The target is an HTH hxlR-type domain-containing protein from a Thermoprotei archaeon.

Target sequence: MGRRIRVVCPYCKQAFYVDVPLERRKGAGAHYAKQIKKLSPLHEEILQLLAEYGPCTKRRLGGLLAQRGRRISGNSLSGRLSELLGMGLVKCYRTEVREVDPETKKFRFVKKPVWELTEKGVEYILFKLGIDPL

Starting nanobody binder, numbered sequentially along the chain: EVQLVESGGGLVQAGGSLRLSCAASGSISGFLIIGWYRQAPGKQRVVVASILGNGYKLYSNSVKGRFTISRDNAKNTVYLQMNSLKPEDTAVYYCWLTDPSKRQYWGQGTQVTVSS

Co-folded model of the target and the binder:
């Protein structure tokens, strides 16, 4: 049985409890590789979308997933994102995003939470893609 | 389908510079990663530099600080600016691309030769 760790996005305040296996850690690479073996296909699809499109709001991620035939509730998506946050594969922060003002029909900037790959998340994508020039 | 065409290789003196280009032709919907690897005679291929669809860049330790990868999204072209070239950089340089369906494409390569 692993230890449960509470993970909270500092901006959207959504919290999850993530079970983390108890094990001795060696180098960061060894821990990272073992942690990665437990990712679901949905976690991997989210990471791939962030590798393709860069920082995304939850709404945009939901839309991109739906375009690929993956229908998921906002709550379920938040759960997957919080799990990835707890694994250190993504980060969440607020930034200005561009949207169309419905009254003026001009662009405006609104601060919203966005999700982005960490360096560890990028390393996972490179490992998973198996860049093999042969 | 997608074809990758490298250009910009050639002969250059040590300490010099070259700029490689990799143009993708045909229909592509995007990419997960595009980059450069090189192969010197009698050696295995090694990845030199890559850029993800989101713009994140990665370099091998042997080229950090000397090489810069960049892209022009409007032209579906990736560049490798190679500065402070060393004889050890002599190799055939190949562009590769992995698309969102995880299919991989390779170019035919361009020779880079660095003389001492």
């Amino acid at each position: 049985m692993g230890r449960r760790i509470r993970v909270v996005c500092p901006y959207c305040k959504q919290a999850f409890y993530v079970d983390v296996p108890l094990e001795r850690r060696k180098g960061a690479g060894a821990h990272y590789a073992k942690q990665i073996k437990k990712l679901s296909p949905l976690h991997e699809e989210i990471l791939q979308l962030l590798a393709e499109y860069g920082p995304c709001t939850k709404r945009r991620l939901g839309g991109l997933l739906a375009q690929r035939g993956r229908r998921i509730s906002g709550n379920s998506l938040s759960g997957r994102l919080s799990e990835l946050l707890g694994m250190g594969l993504v980060k969440c922060y607020r930034t200005e995003v561009r949207e169309v003002d419905p009254e003026t029909k001009k662009f405006r900037f609104v601060k919203k939470p966005v999700w982005e790959l960490t360096e560890k998340g990028v390393e996972y994508i490179l490992f998973k893609l198996g860049i093999d020039p042969l | 389908e997608v074809q990758l065409v490298e250009s910009g290789g050639g002969l250059v003196q040590a300490g010099g510079s070259l700029r490689l280009s990799c143009a993708a032709s045909g229909s592509i919907s995007g990419f997960l990663i595009i980059g450069w690897y090189r192969q010197a005679p009698g050696k295995q291929r090694v990845v030199v530099a890559s850029i993800l669809g989101n713009g994140y860049k990665l370099y091998s330790n042997s080229v950090k600080g000397r090489f810069t990868i960049s892209r022009d999204n409007a032209k579906n072209t990736v560049y490798l600016q190679m500065n402070s070239l060393k004889p050890e950089d002599t190799a055939v340089y190949y562009c590769w691309l992995t698309d969102p369906s995880k299919r991989q494409y390779w170019g035919q390569g361009t020779q880079v030769t660095v003389s001492s």

Every structure here is predicted, and every statement about binding is inferred from those models rather than measured.

Will I33V/Y56P/L58D, spanning the binder's CDR1 and CDR2, let it engage the target more strongly? Prediction: no, far less strongly. In the parent sequence, Ile33 touches the target's Leu126 and Ile131, Tyr56 its Val122, and Leu58 both Val122 and Leu126. The variant has no reliable placement. Trimming hydrophobic contacts and setting a charge beside them could both hurt, but this step cannot separate the three mutations.

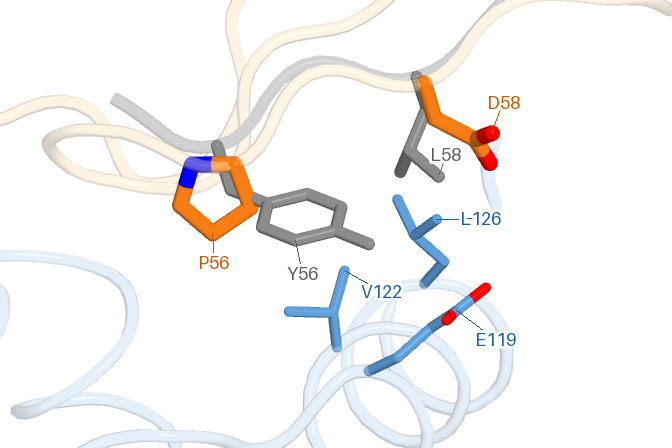
L58D and Y56P overlaid on the parent's pose near target Glu119, Val122 and Leu126, with old side chains gray, new ones orange and target residues blue. The close-ups each come from a single predicted structure, whose polar contacts are dashed; the text goes by what most predictions agree on, which may be fewer bonds.

Is the binder worse after I33Y alone than the parent sequence is? Prediction: yes, it binds far worse. Isoleucine's contacts with the target's Leu126 and Ile131 give way to an uncertain pose. That hydrophobic patch may lack room for a large ring with a polar tip.

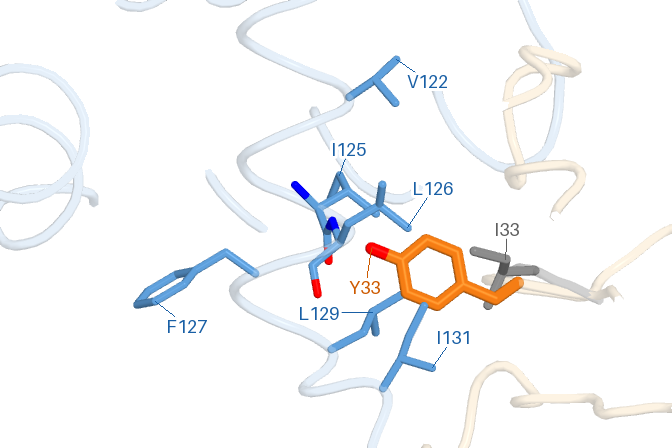
I33Y overlaid on the parent's pose near target Leu126 and Ile131.

Would P100G, in CDR3, likely compromise the binder's hold? Prediction: yes, likely compromising it. Pro100 rests against the target's Glu52 and hydrogen-bonds through its backbone to Gln48, whereas glycine only grazes Gln48. Binder Tyr56 gains a hydrogen bond to target Glu119, but binder Asn54 loses one to the Leu50 backbone. Proline probably supplies both contact surface and loop rigidity.

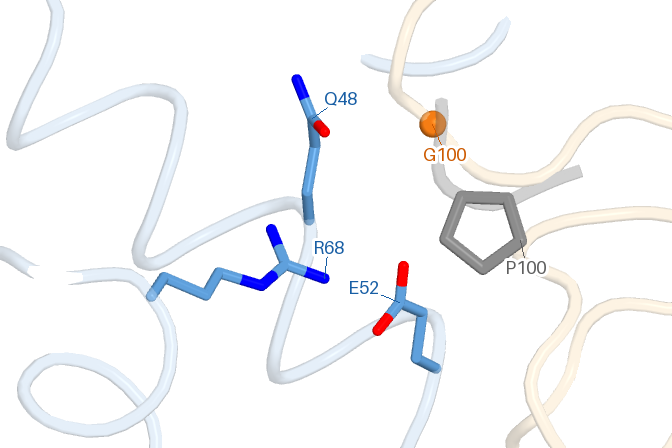
P100G near target Gln48, Glu52 and Arg68.

Does binding survive G53P, in CDR2, intact? Prediction: no, it weakens greatly. Binder Gly53 forms a backbone-to-backbone hydrogen bond with Ala51 in a target helix, and the variant finds no convincing pose. Proline adds bulk, restricts the backbone and lacks an amide hydrogen, any of which could spoil so close an approach.

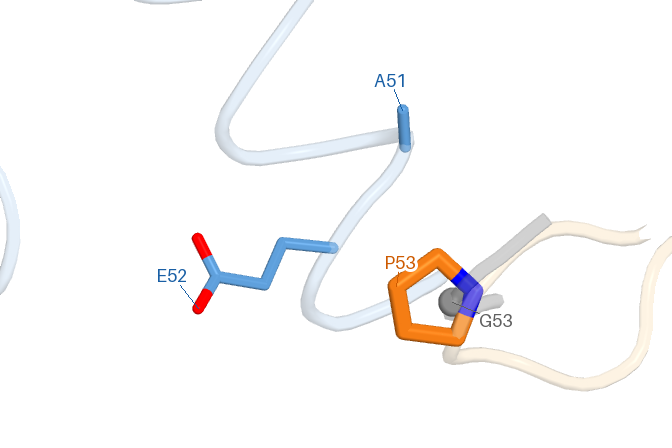
G53P near target Ala51 and Glu52.

Will L32F, in CDR1, let the binder engage more strongly? Prediction: no, less strongly. Leu32 bridges two target helices, touching Gln48 and Glu52 on one and Leu129 on the other. Phenylalanine keeps Gln48 but trades the others for Ala51 and Ile125, while binder Val47 replaces Ile33 against target Ile131. The ring seems to fit this gap less well than leucine.

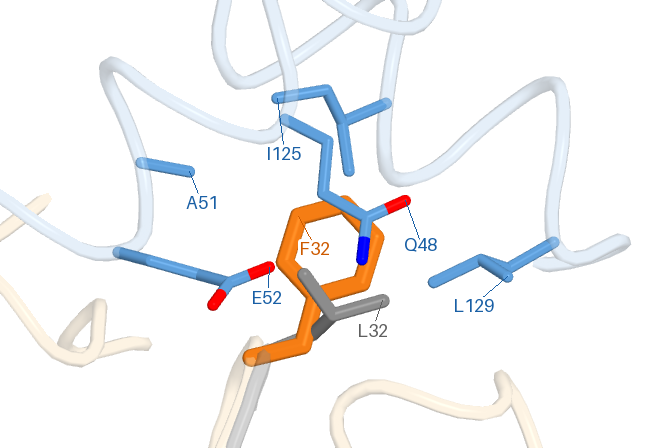
L32F near target Gln48, Ala51, Glu52, Ile125 and Leu129.

Is the binder worse after the CDR2 mutations L52I/N54T/L58F? Prediction: no, it binds about the same. The pose shifts, with binder residue 52 keeping target Val122 and swapping Ala51 for Ile125. Thr54 keeps the backbone bond to Ala51 but loses asparagine's bond to Leu50. Phe58 leaves Val122 to lie against Glu123, Leu126 and Phe127, and binder Gly53 loses its hydrogen bond. Gains and losses appear to cancel, and the parent sequence stays.

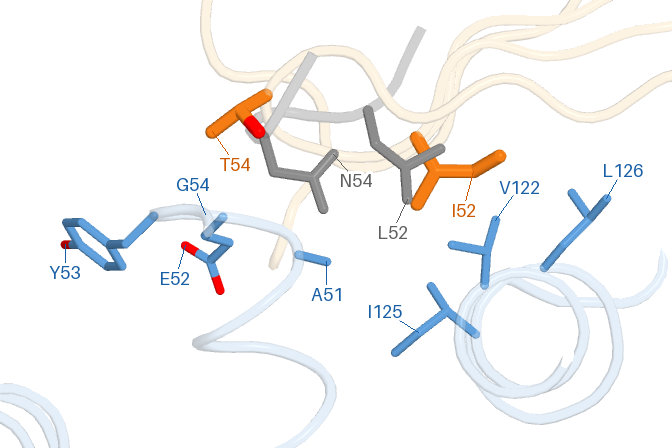
N54T and L52I near target Ala51, Tyr53, Val122 and Ile125.

Would Y56R, in CDR2, likely compromise the hold? Prediction: unlikely; the hold would probably tighten. Tyrosine leans on the target's Val122, whereas arginine reaches a target strand, forming a salt bridge with Glu116 and a hydrogen bond to the Leu117 backbone. Its long, positive side chain suits that acidic spot. Binder Asn54 also gains a backbone bond to target Glu52, though binder Leu52 leaves Ala51. This variant becomes the parent sequence.

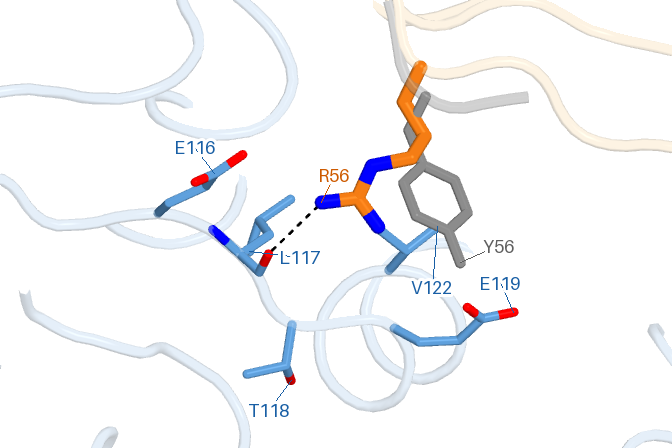
Y56R near target Glu116, Leu117 and Val122.

With Arg56 in place, does binding survive P100G intact? Prediction: no, it weakens greatly. Proline's contacts with target Gln48 and Glu52 vanish, and glycine makes no consistent replacement. The pose shifts, and binder Tyr37 takes over target Ile131 from Ile33. A salt bridge in CDR2 apparently cannot make up for a looser CDR3.

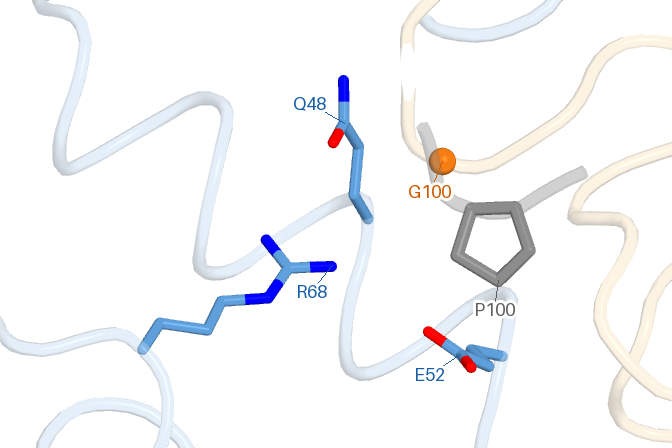
P100G near target Gln48, Glu52 and Arg68.

Will N54G, in CDR2, let the binder engage more strongly? Prediction: yes, more strongly. Asparagine hydrogen-bonds to the target's Leu50 backbone and touches its Ala51 and Gly54. Glycine gives these up, keeping only the backbone bonds to Ala51 and Glu52. The contacts alone do not explain the gain, though glycine may let the turn form those bonds with less strain. The mutation joins the parent sequence.

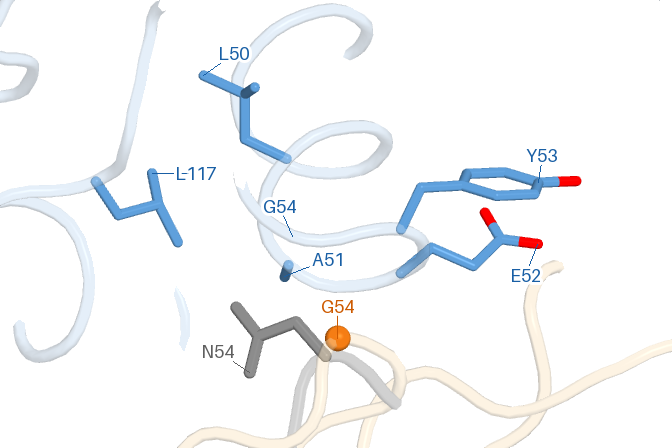
N54G near target Leu50, Ala51 and Glu52.

Is the binder worse after K102Q, in CDR3? Prediction: no, it binds about the same. Both side chains lie against the target's Leu129, and glutamine adds a hydrogen bond to Gln48. That bond may merely replace one with water. The parent sequence keeps lysine.

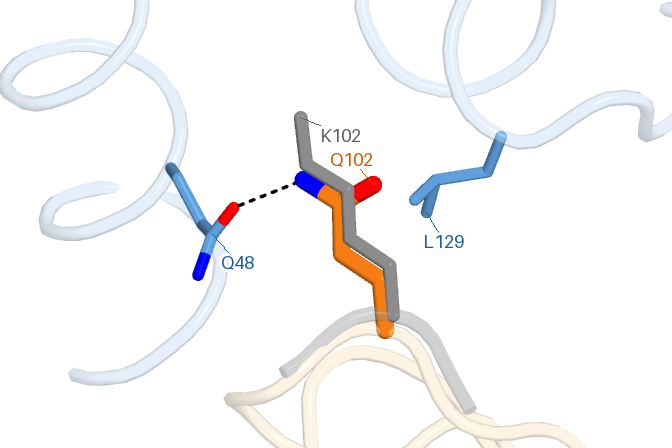
K102Q near target Gln48 and Leu129.

Would the reversion R56Y likely compromise the hold? Prediction: yes, likely compromising it. In a shifted pose, tyrosine still touches target Val122 and hydrogen-bonds to the Leu117 backbone, but the salt bridge to Glu116 is gone. This points to charge pairing as arginine's main advantage, and Arg56 stays.

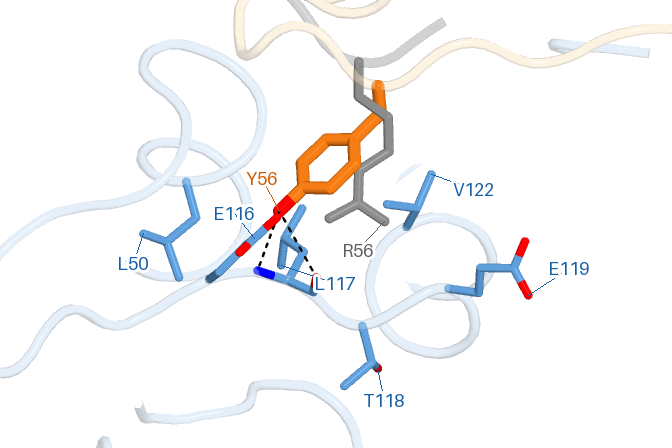
R56Y near target Glu116, Leu117 and Val122.

Does binding survive I33H/G53L/W96E, one mutation in each CDR, intact? Prediction: no, it weakens greatly. In the parent sequence, Ile33 and Trp96 both contact the target's Ile131, and Gly53 bonds to its Ala51. The variant cannot be placed with confidence. Polar groups beside Ile131 and bulk beside Ala51 are both plausible causes.

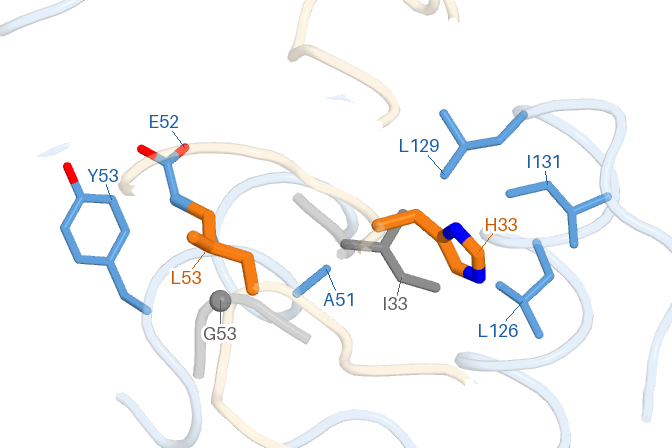
I33H and G53L near target Ala51, Leu126 and Ile131.

Will L32H/G53E/Y59I, in CDR1 and CDR2, let the binder engage more strongly? Prediction: no, far less strongly, with no dependable pose. Histidine replaces the leucine that meets target Gln48, Glu52 and Leu129, and glutamate brings bulk and negative charge near Ala51 and the acidic Glu52. Binder Tyr59 only brushes target Leu134, making its loss a less obvious suspect, though no mutation is isolated.

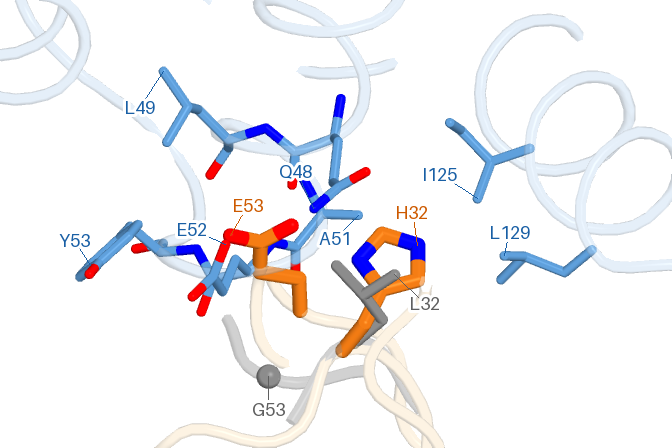
L32H and G53E overlaid on the parent's pose near target Ala51, Glu52 and Leu129.

Is the binder worse after T98V/K102Q/Q104H, all in CDR3? Prediction: no, it binds better. Val98 keeps threonine's contact with target Leu129, offering a methyl in place of a hydroxyl, which should suit a leucine neighbor. Gln102 again adds a bond to Gln48, and His104 preserves glutamine's bond to the Leu129 backbone. Binder Val47, in the framework, gains contact with target Ile131. Since K102Q alone changes little, the gain probably involves the other mutations or the combination. All three enter the parent sequence.

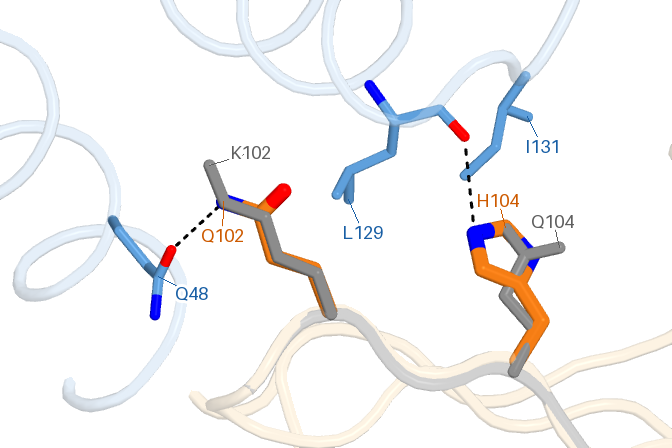
K102Q and Q104H near target Gln48, Leu129 and Ile131.

Would G53P likely compromise the hold of this updated parent sequence? Prediction: yes, severely. Glycine's backbone bond to target Ala51 again gives way to an unresolved pose, so the changes elsewhere do not seem to make room for proline.

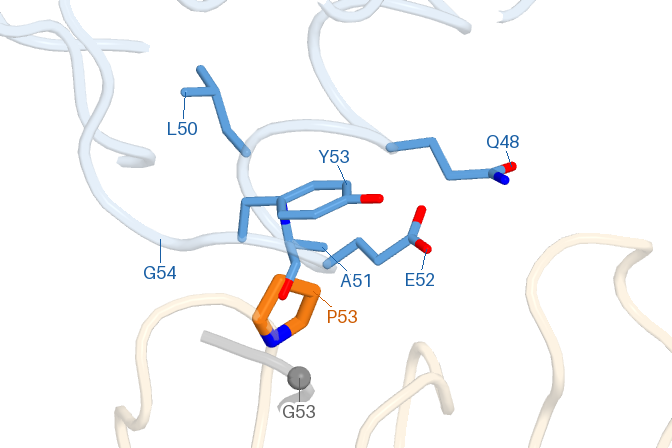
G53P overlaid on the parent's pose near target Ala51 and Glu52.

Does binding survive G53H/W96V/H104F, in CDR2 and CDR3, intact? Prediction: no, it weakens greatly, and no trustworthy pose emerges. Histidine may crowd target Ala51, valine has less reach toward Ile131 than tryptophan, and phenylalanine's side chain cannot hydrogen-bond to the Leu129 backbone. Their separate shares are unknown.

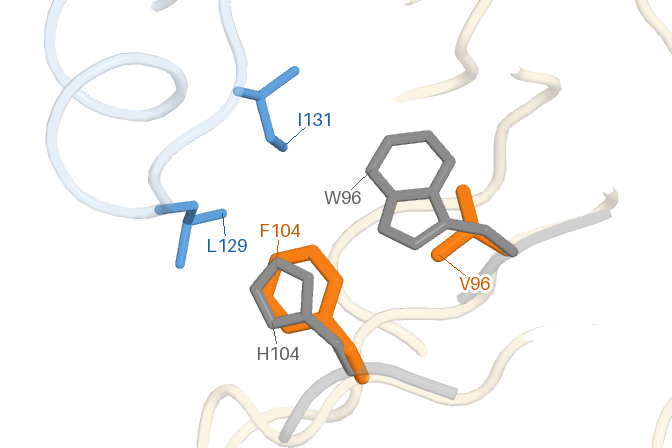
H104F and W96V overlaid on the parent's pose near target Leu129 and Ile131.

Will G53Y alone let the binder engage more strongly? Prediction: no, far less strongly. Where glycine bonds to target Ala51, tyrosine leaves the binder without a settled position. Unlike proline, it keeps its amide hydrogen, so limited space or a backbone shape peculiar to glycine better explains all the variants here.

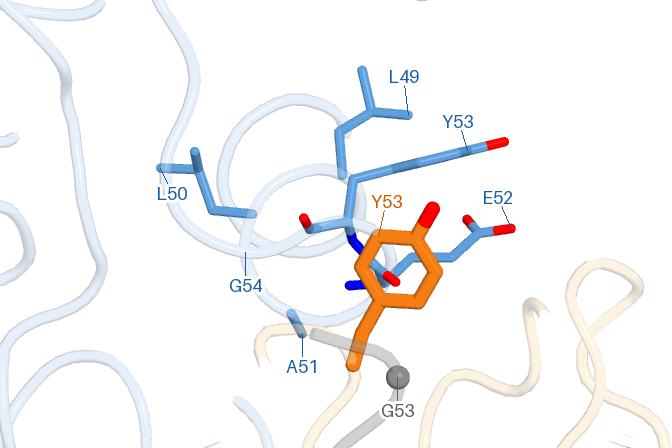
G53Y overlaid on the parent's pose near target Ala51, Glu52 and Tyr53.

Is the binder worse after L52Y, in CDR2? Prediction: yes, it binds far worse. Leucine touches target Val122, while tyrosine also reaches Ala51, Ile125 and Leu126 and hydrogen-bonds to the Val122 backbone. However, binder Ile33 loses target Ile131. The added contacts do not account for the drop, but the ring may wedge the surfaces apart in a way the smaller isoleucine does not.

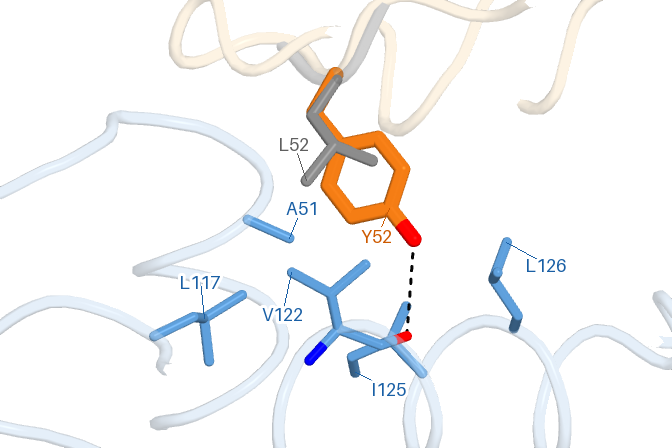
L52Y near target Ala51, Val122, Ile125 and Leu126.

The best design overall carries N54G/Y56R/T98V/K102Q/Q104H. It has a confidently modelled interface and is predicted to bind far better than the starting nanobody.

Final sequence: EVQLVESGGGLVQAGGSLRLSCAASGSISGFLIIGWYRQAPGKQRVVVASILGGGRKLYSNSVKGRFTISRDNAKNTVYLQMNSLKPEDTAVYYCWLVDPSQRHYWGQGTQVTVSS

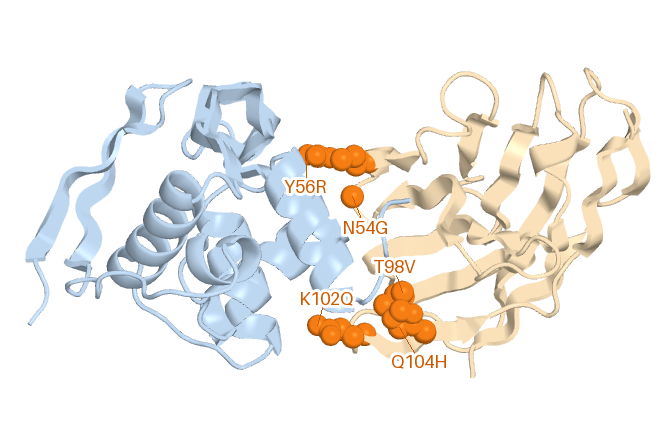
The final complex, with the target pale blue, the binder pale orange and side chains that differ from the start shown as orange spheres.

Against this target, the predictions favor a close backbone approach to Ala51 and Glu52, made by glycines at binder positions 53 and 54. They favor arginine at 56 to pair with the target's Glu116, and proline at 100 beside its Gln48 and Glu52. The hydrophobic surface formed by target Val122, Leu126, Leu129 and Ile131 is best met by aliphatic side chains at binder positions 32, 33 and 52, supported by Leu58, Trp96 and Val98. Polar residues at 102 and 104 can bond to target Gln48 and the Leu129 backbone, though neither is shown to help alone.

The models argue against replacing the binder's Gly53, loosening its CDR3 with glycine at 100, or putting aromatic rings at 32, 33 or 52. Less certainly, they discourage charges against the hydrophobic surface. Throughout, they favor a side chain that fits over one that simply touches more of the target.